Reshaping a nanobody against the antitoxin HigA

The target is a bacterial addiction module antidote protein of the HigA family: MTDQLPNIHPGEILFEDFIEPLGLTKNALANAIGVPATRIGEITRGARAITADTDIRLSRFLGTSEGYWLRLQNAYDLEQARRRGRYDGIRPRAA

The starting binder is a nanobody: EVQLVESGGGLVQPGRSLTLSCAASGFPVYRHPVGWYRQAPGKQRELVAAIWIDSTDYADSVKGRFTISRDNAKNSIYLQMNSLRPEDTALYYCAKAVFLGGAGFRGGRITYWGQGTQVTVSS

At the site, the binder's CDR1 lies along target residues L5 to I8 and reaches I13 and D17. CDR2 meets a target helix bearing Y68, R71 and L72, while CDR3 covers target F18 and the G63 to S65 loop. Numbering is sequential along each chain, with no antibody scheme. All structures and binding outcomes here are computed rather than measured.

Round 1 swaps binder residue I53, giving I53N, and predicted affinity drops sharply. The isoleucine rests against target R71 and L72, whereas the variant has no reliable pose. A polar amide probably suits this greasy patch poorly.

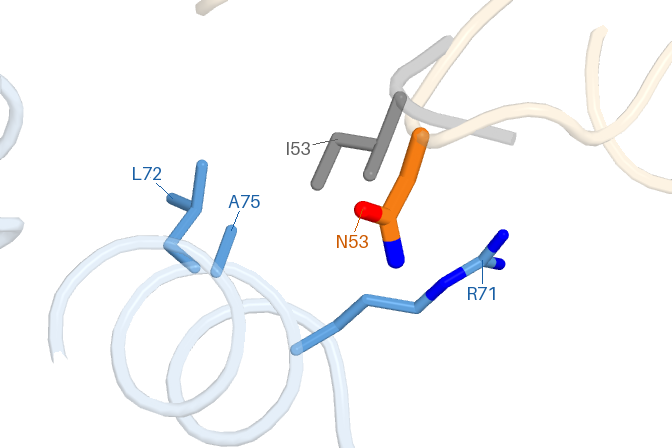
I53N on the earlier pose, with the old side chain gray, the new one orange and target R71, L72 and A75 blue. Each close-up shows one of several predicted models, with close polar atoms joined by dashes; a bond that most other predictions lack is treated as absent in the text.

With W52D+S55Y+F99Q in round 2, binding is expected to decrease greatly. The swaps remove the aromatic rings touching target Y68 and the serine that hydrogen bonds to target R71. No convincing complex forms, and the causes cannot be separated.

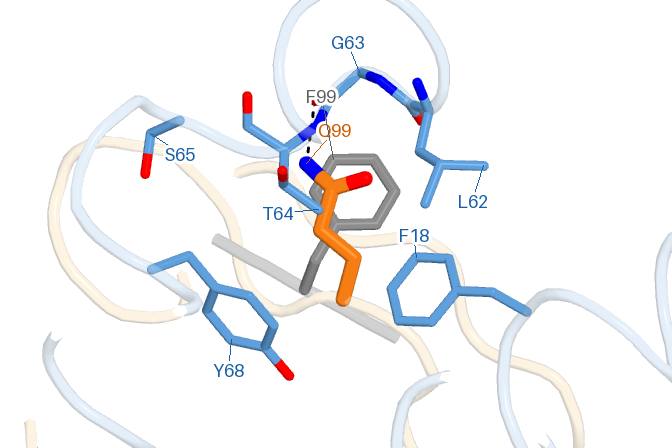
F99Q beside target F18, T64 and Y68.

Swapping in R31Y in round 3 gives a weaker predicted binder. Tyrosine keeps the contacts with target N7 and I8 but loses arginine's reach to L72 and A75. Neighboring binder Y30 also lets go of target L5 and P6.

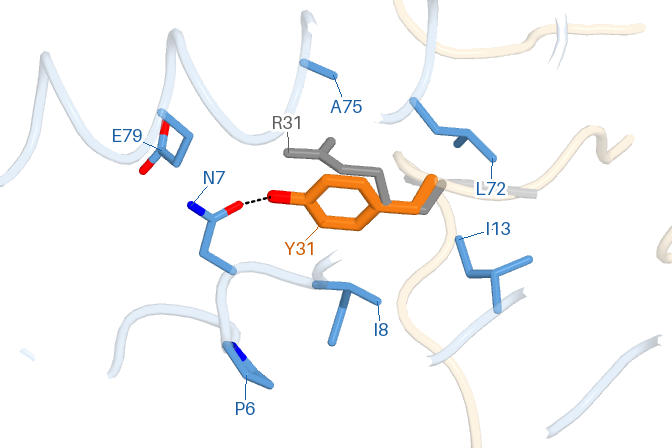
R31Y among target N7, I8, L72 and A75.

In round 4, the Y30F+L100V variant's modelled affinity decreases. Phenylalanine still touches target L5 but lacks the hydroxyl to bond with the P6 backbone. Valine only grazes target G63, giving up leucine's contacts with S65 and Y68. Either loss could matter.

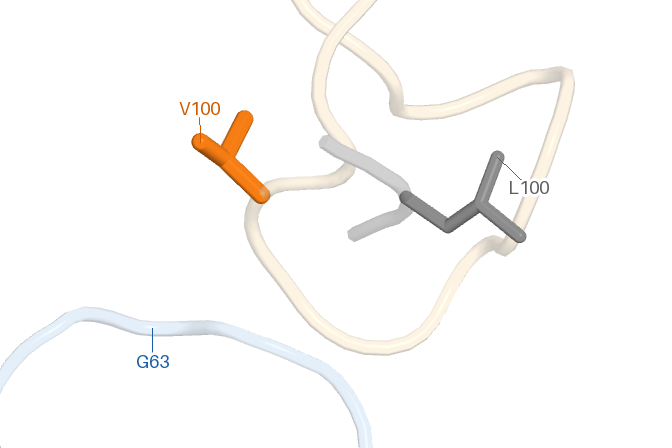
L100V near target G63, with the old binder overlaid on the new pose.

Round 5 tries W52M, and binding is expected to fall steeply. Tryptophan spans target Y68, R71 and L72, and without it the binder cannot be placed with confidence. A slim, flexible methionine seems unable to replace that broad ring.

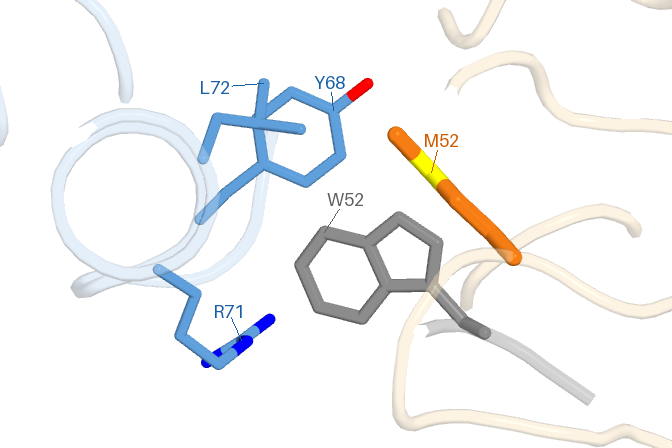
W52M beside target Y68, R71 and L72.

Round 6's H32F+D54Q+S55E leaves a far weaker predicted binder, with no dependable pose. Phenylalanine cannot reproduce histidine's hydrogen bond to target D17, though the other swaps, both beside target R71, may also contribute.

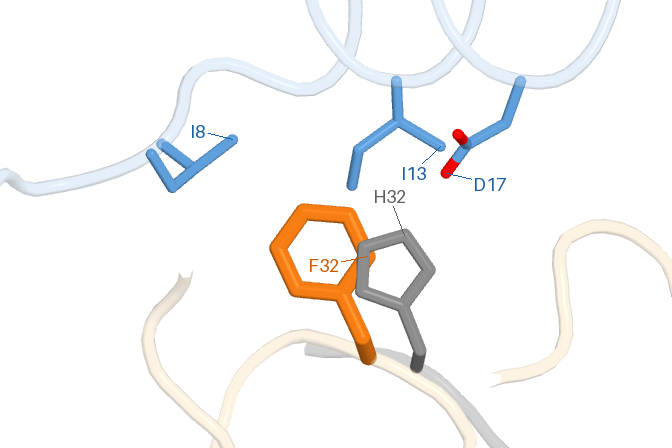
H32F near target I8, I13 and D17.

In round 7, the I53V+D54N+S55T variant's computed affinity plunges. These conservative swaps shorten the side chain on target L72 and remove a negative charge near target R71. No clear pose emerges to show which change matters.

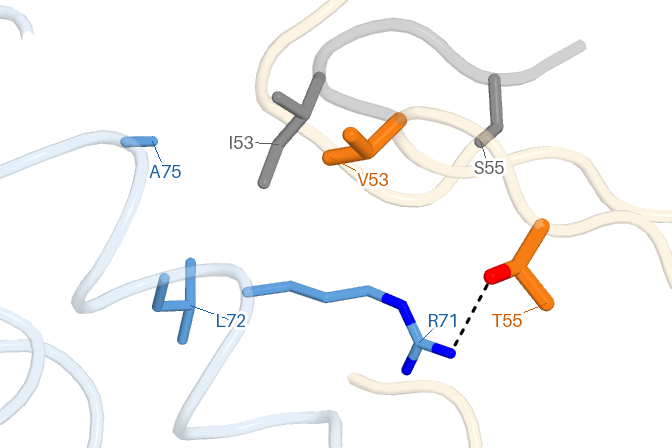
I53V and S55T facing target R71, L72 and A75.

With D54K+F99Y in round 8, binding is expected to weaken greatly, and the pose is uncertain. Lysine may repel target R71, while tyrosine adds a hydroxyl that may fit badly where phenylalanine meets target F18 and Y68.

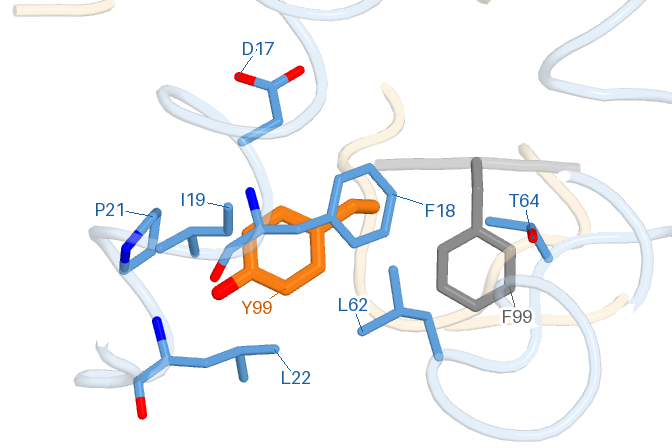
F99Y on the earlier pose, near target D17, F18 and L62.

Swapping in H32Y+W52H+L100Q in round 9 makes the modelled binder much weaker. The original residues touch target I13, D17, S65 and the Y68 helix, so every CDR is disturbed. Without a trustworthy pose, their shares stay unknown.

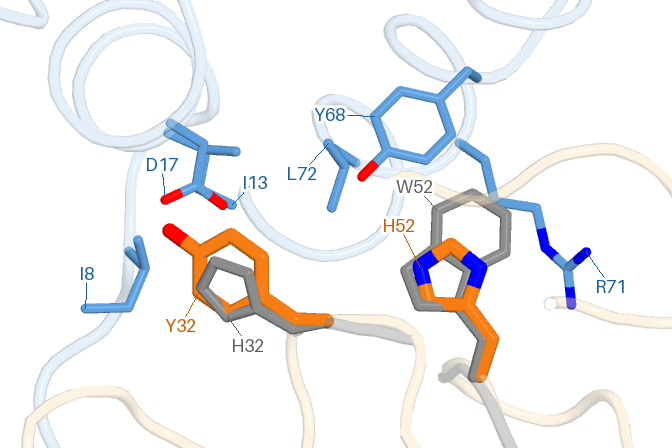
W52H and H32Y on the earlier pose, with target I13, D17, Y68 and R71.

In round 10, the F99L variant's predicted affinity increases. Leucine gives up the ring's contacts with target F18, G63 and T64 but keeps Y68, and its backbone now hydrogen bonds to target S65. Binder L100 and G101 shift onto target G63. The smaller hydrophobe apparently lets CDR3 settle differently against this loop. F99L is carried forward as the best design so far.

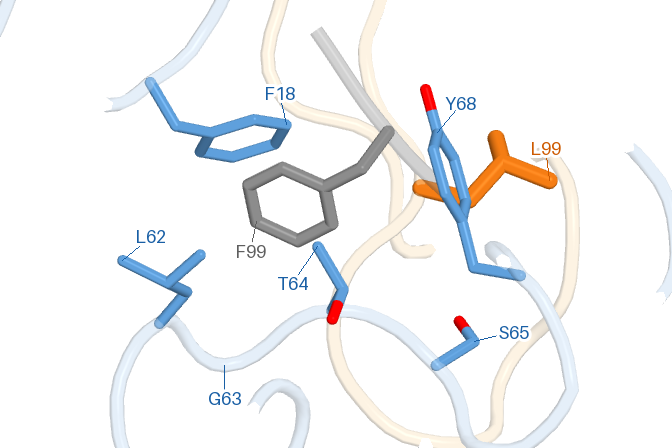
F99L among target F18, G63, S65 and Y68.

Round 11 repeats R31Y on this new background, and binding is expected to decrease. Contact with target A75 disappears again, as does binder Y30's bond to target P6, suggesting that the rigid ring displaces its neighbor.

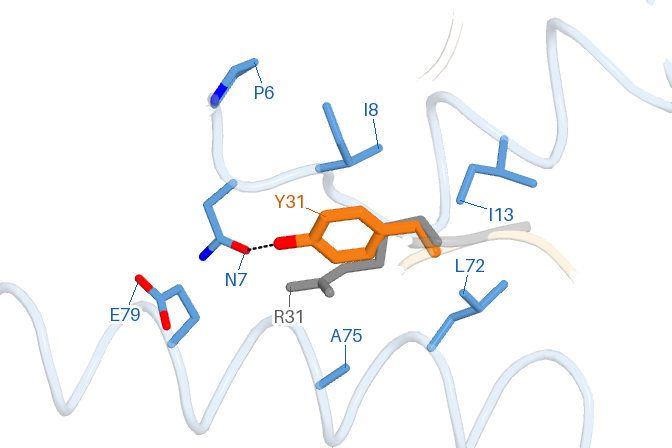
R31Y beside target P6, N7, I8 and A75.

Round 12's V98I+L100T yields a stronger predicted binder. The larger isoleucine touches target Y68 as well as F18. Position 100 trades packing against target G63 and T64 for a backbone hydrogen bond to S65, while binder G101 loses its bond to G63. Neither swap is tested alone, and both are kept.

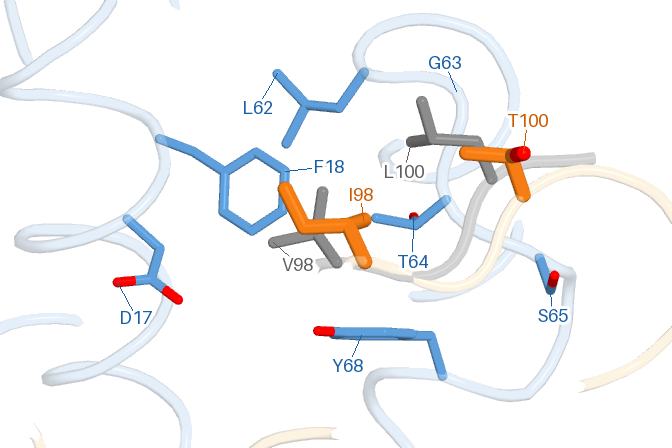
V98I and L100T with target F18, S65 and Y68.

In round 13, the H32Y+L99F+G101Y variant's computed affinity falls far below that of the best design so far. Larger rings replace the histidine at target D17 and the residues whose backbones hold target S65. Crowding is plausible, but no reliable pose confirms it.

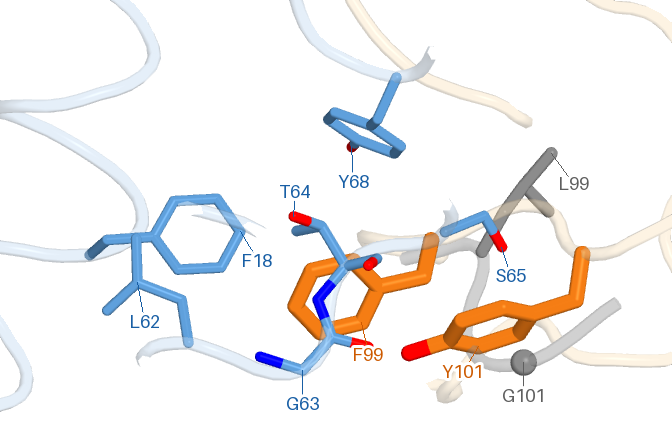
L99F and G101Y on the earlier pose, near target G63, S65 and Y68.

With A103F in round 14, binding is expected to decline. Neither alanine nor phenylalanine touches the target consistently, so the contacts do not explain this result.

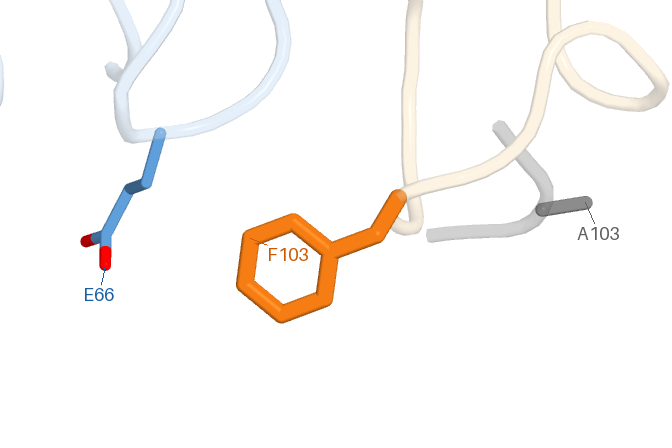
A103F and target E66, with the old binder overlaid on the new pose.

Swapping in Y30N+D54N+S55T in round 15 leaves a much weaker predicted binder. The short N30 loses target L5, P6 and I8. Binder D54 by now forms a salt bridge with target R71, which neutral asparagine cannot make. Threonine retains the hydrogen bond to R71, making the other swaps likelier causes.

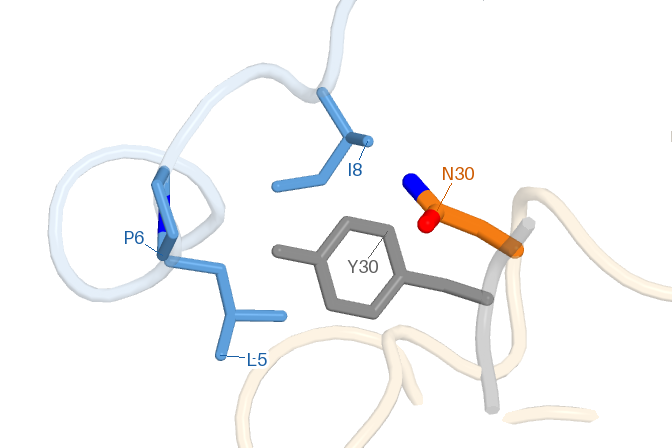
Y30N beside target L5, P6 and I8.

In round 16, the P28S+Y30R+H32R variant's modelled affinity rises. Binder R32 stays against target I13 and forms salt bridges with E16 and D17. Binder R30 preserves tyrosine's contacts despite nearing the like-charged target R83, while S28 only brushes target I8. Binder R31 gains a bond to the I8 backbone, and I98 leaves target Y68. Charge pairing may drive the gain, though this round cannot isolate it. All three swaps are kept.

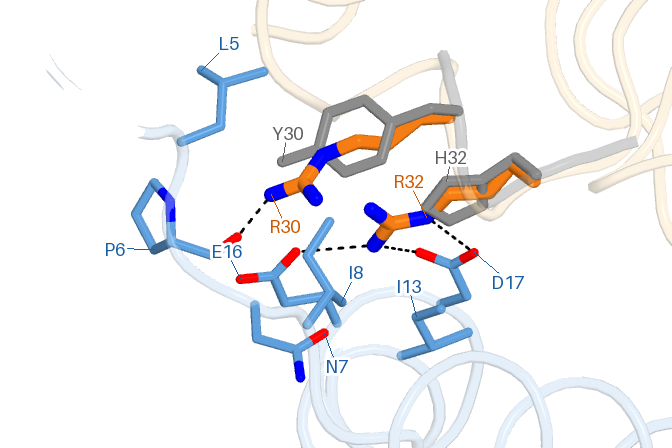
Y30R and H32R with target L5, I8, E16 and D17.

Round 17 tries T100Y, and binding is expected to decrease. Tyrosine leans on target G63, but binder positions 99 and 100 lose their backbone bonds to target S65. New salt bridges from binder R30 and R31 to target E79 apparently fail to compensate.

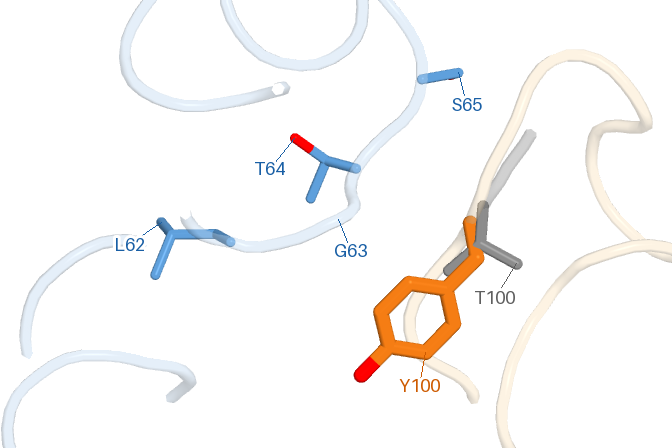
T100Y along target L62, G63, T64 and S65.

Swapping in R32F in round 18 leaves a far weaker predicted binder. The ring touches target D17 and F18, but the salt bridges from position 32 vanish, and binder R31 abandons target N7 and I8 for E12 and E16. This lone swap supports the idea that the acidic patch favors a positive partner at position 32.

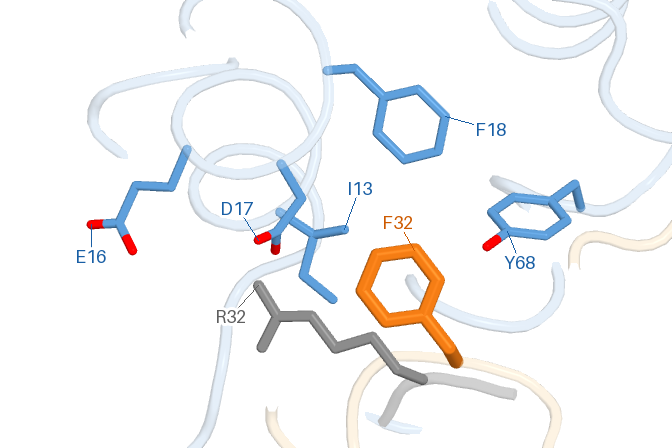
R32F near target E16, D17 and F18.

The best design overall is P28S+Y30R+H32R+V98I+F99L+L100T, with a confidently modelled interface and much better predicted binding than the start: EVQLVESGGGLVQPGRSLTLSCAASGFSVRRRPVGWYRQAPGKQRELVAAIWIDSTDYADSVKGRFTISRDNAKNSIYLQMNSLRPEDTALYYCAKAILTGGAGFRGGRITYWGQGTQVTVSS

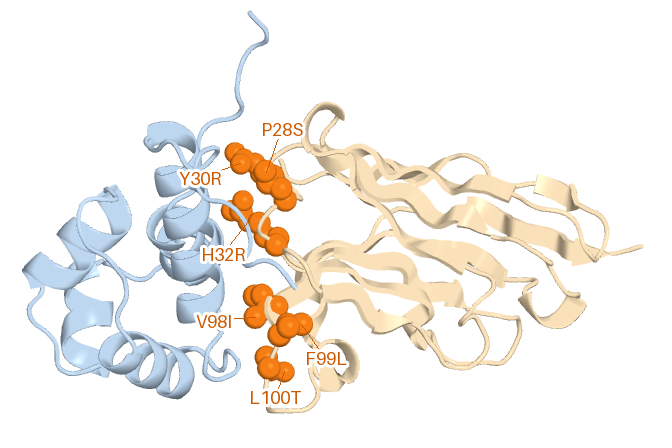
The final complex, with the target pale blue, the binder pale orange and the changed side chains as orange spheres.

In CDR1, the predictions favor long, hydrogen-bonding side chains: one at position 30 to reach the target's P6 backbone, arginine at 31 to span target N7, I8 and A75, and arginine at 32 for target E16 and D17, assisted by CDR3's K96. In CDR2, they favor the broad ring of W52 and the hydrophobic I53 against the target helix, with D54 and S55 pairing with target R71. In CDR3, they favor aliphatic residues at 98 and 99 against target F18 and Y68, in a loop whose backbone, including T100 and G101, can bond to target S65.

The predictions argue against aromatic swaps at binder positions 31, 32 and 100, a smaller residue at 52 and a polar one at 53. Removing the charge at 54 also looks unfavorable, though it is tried only alongside other swaps.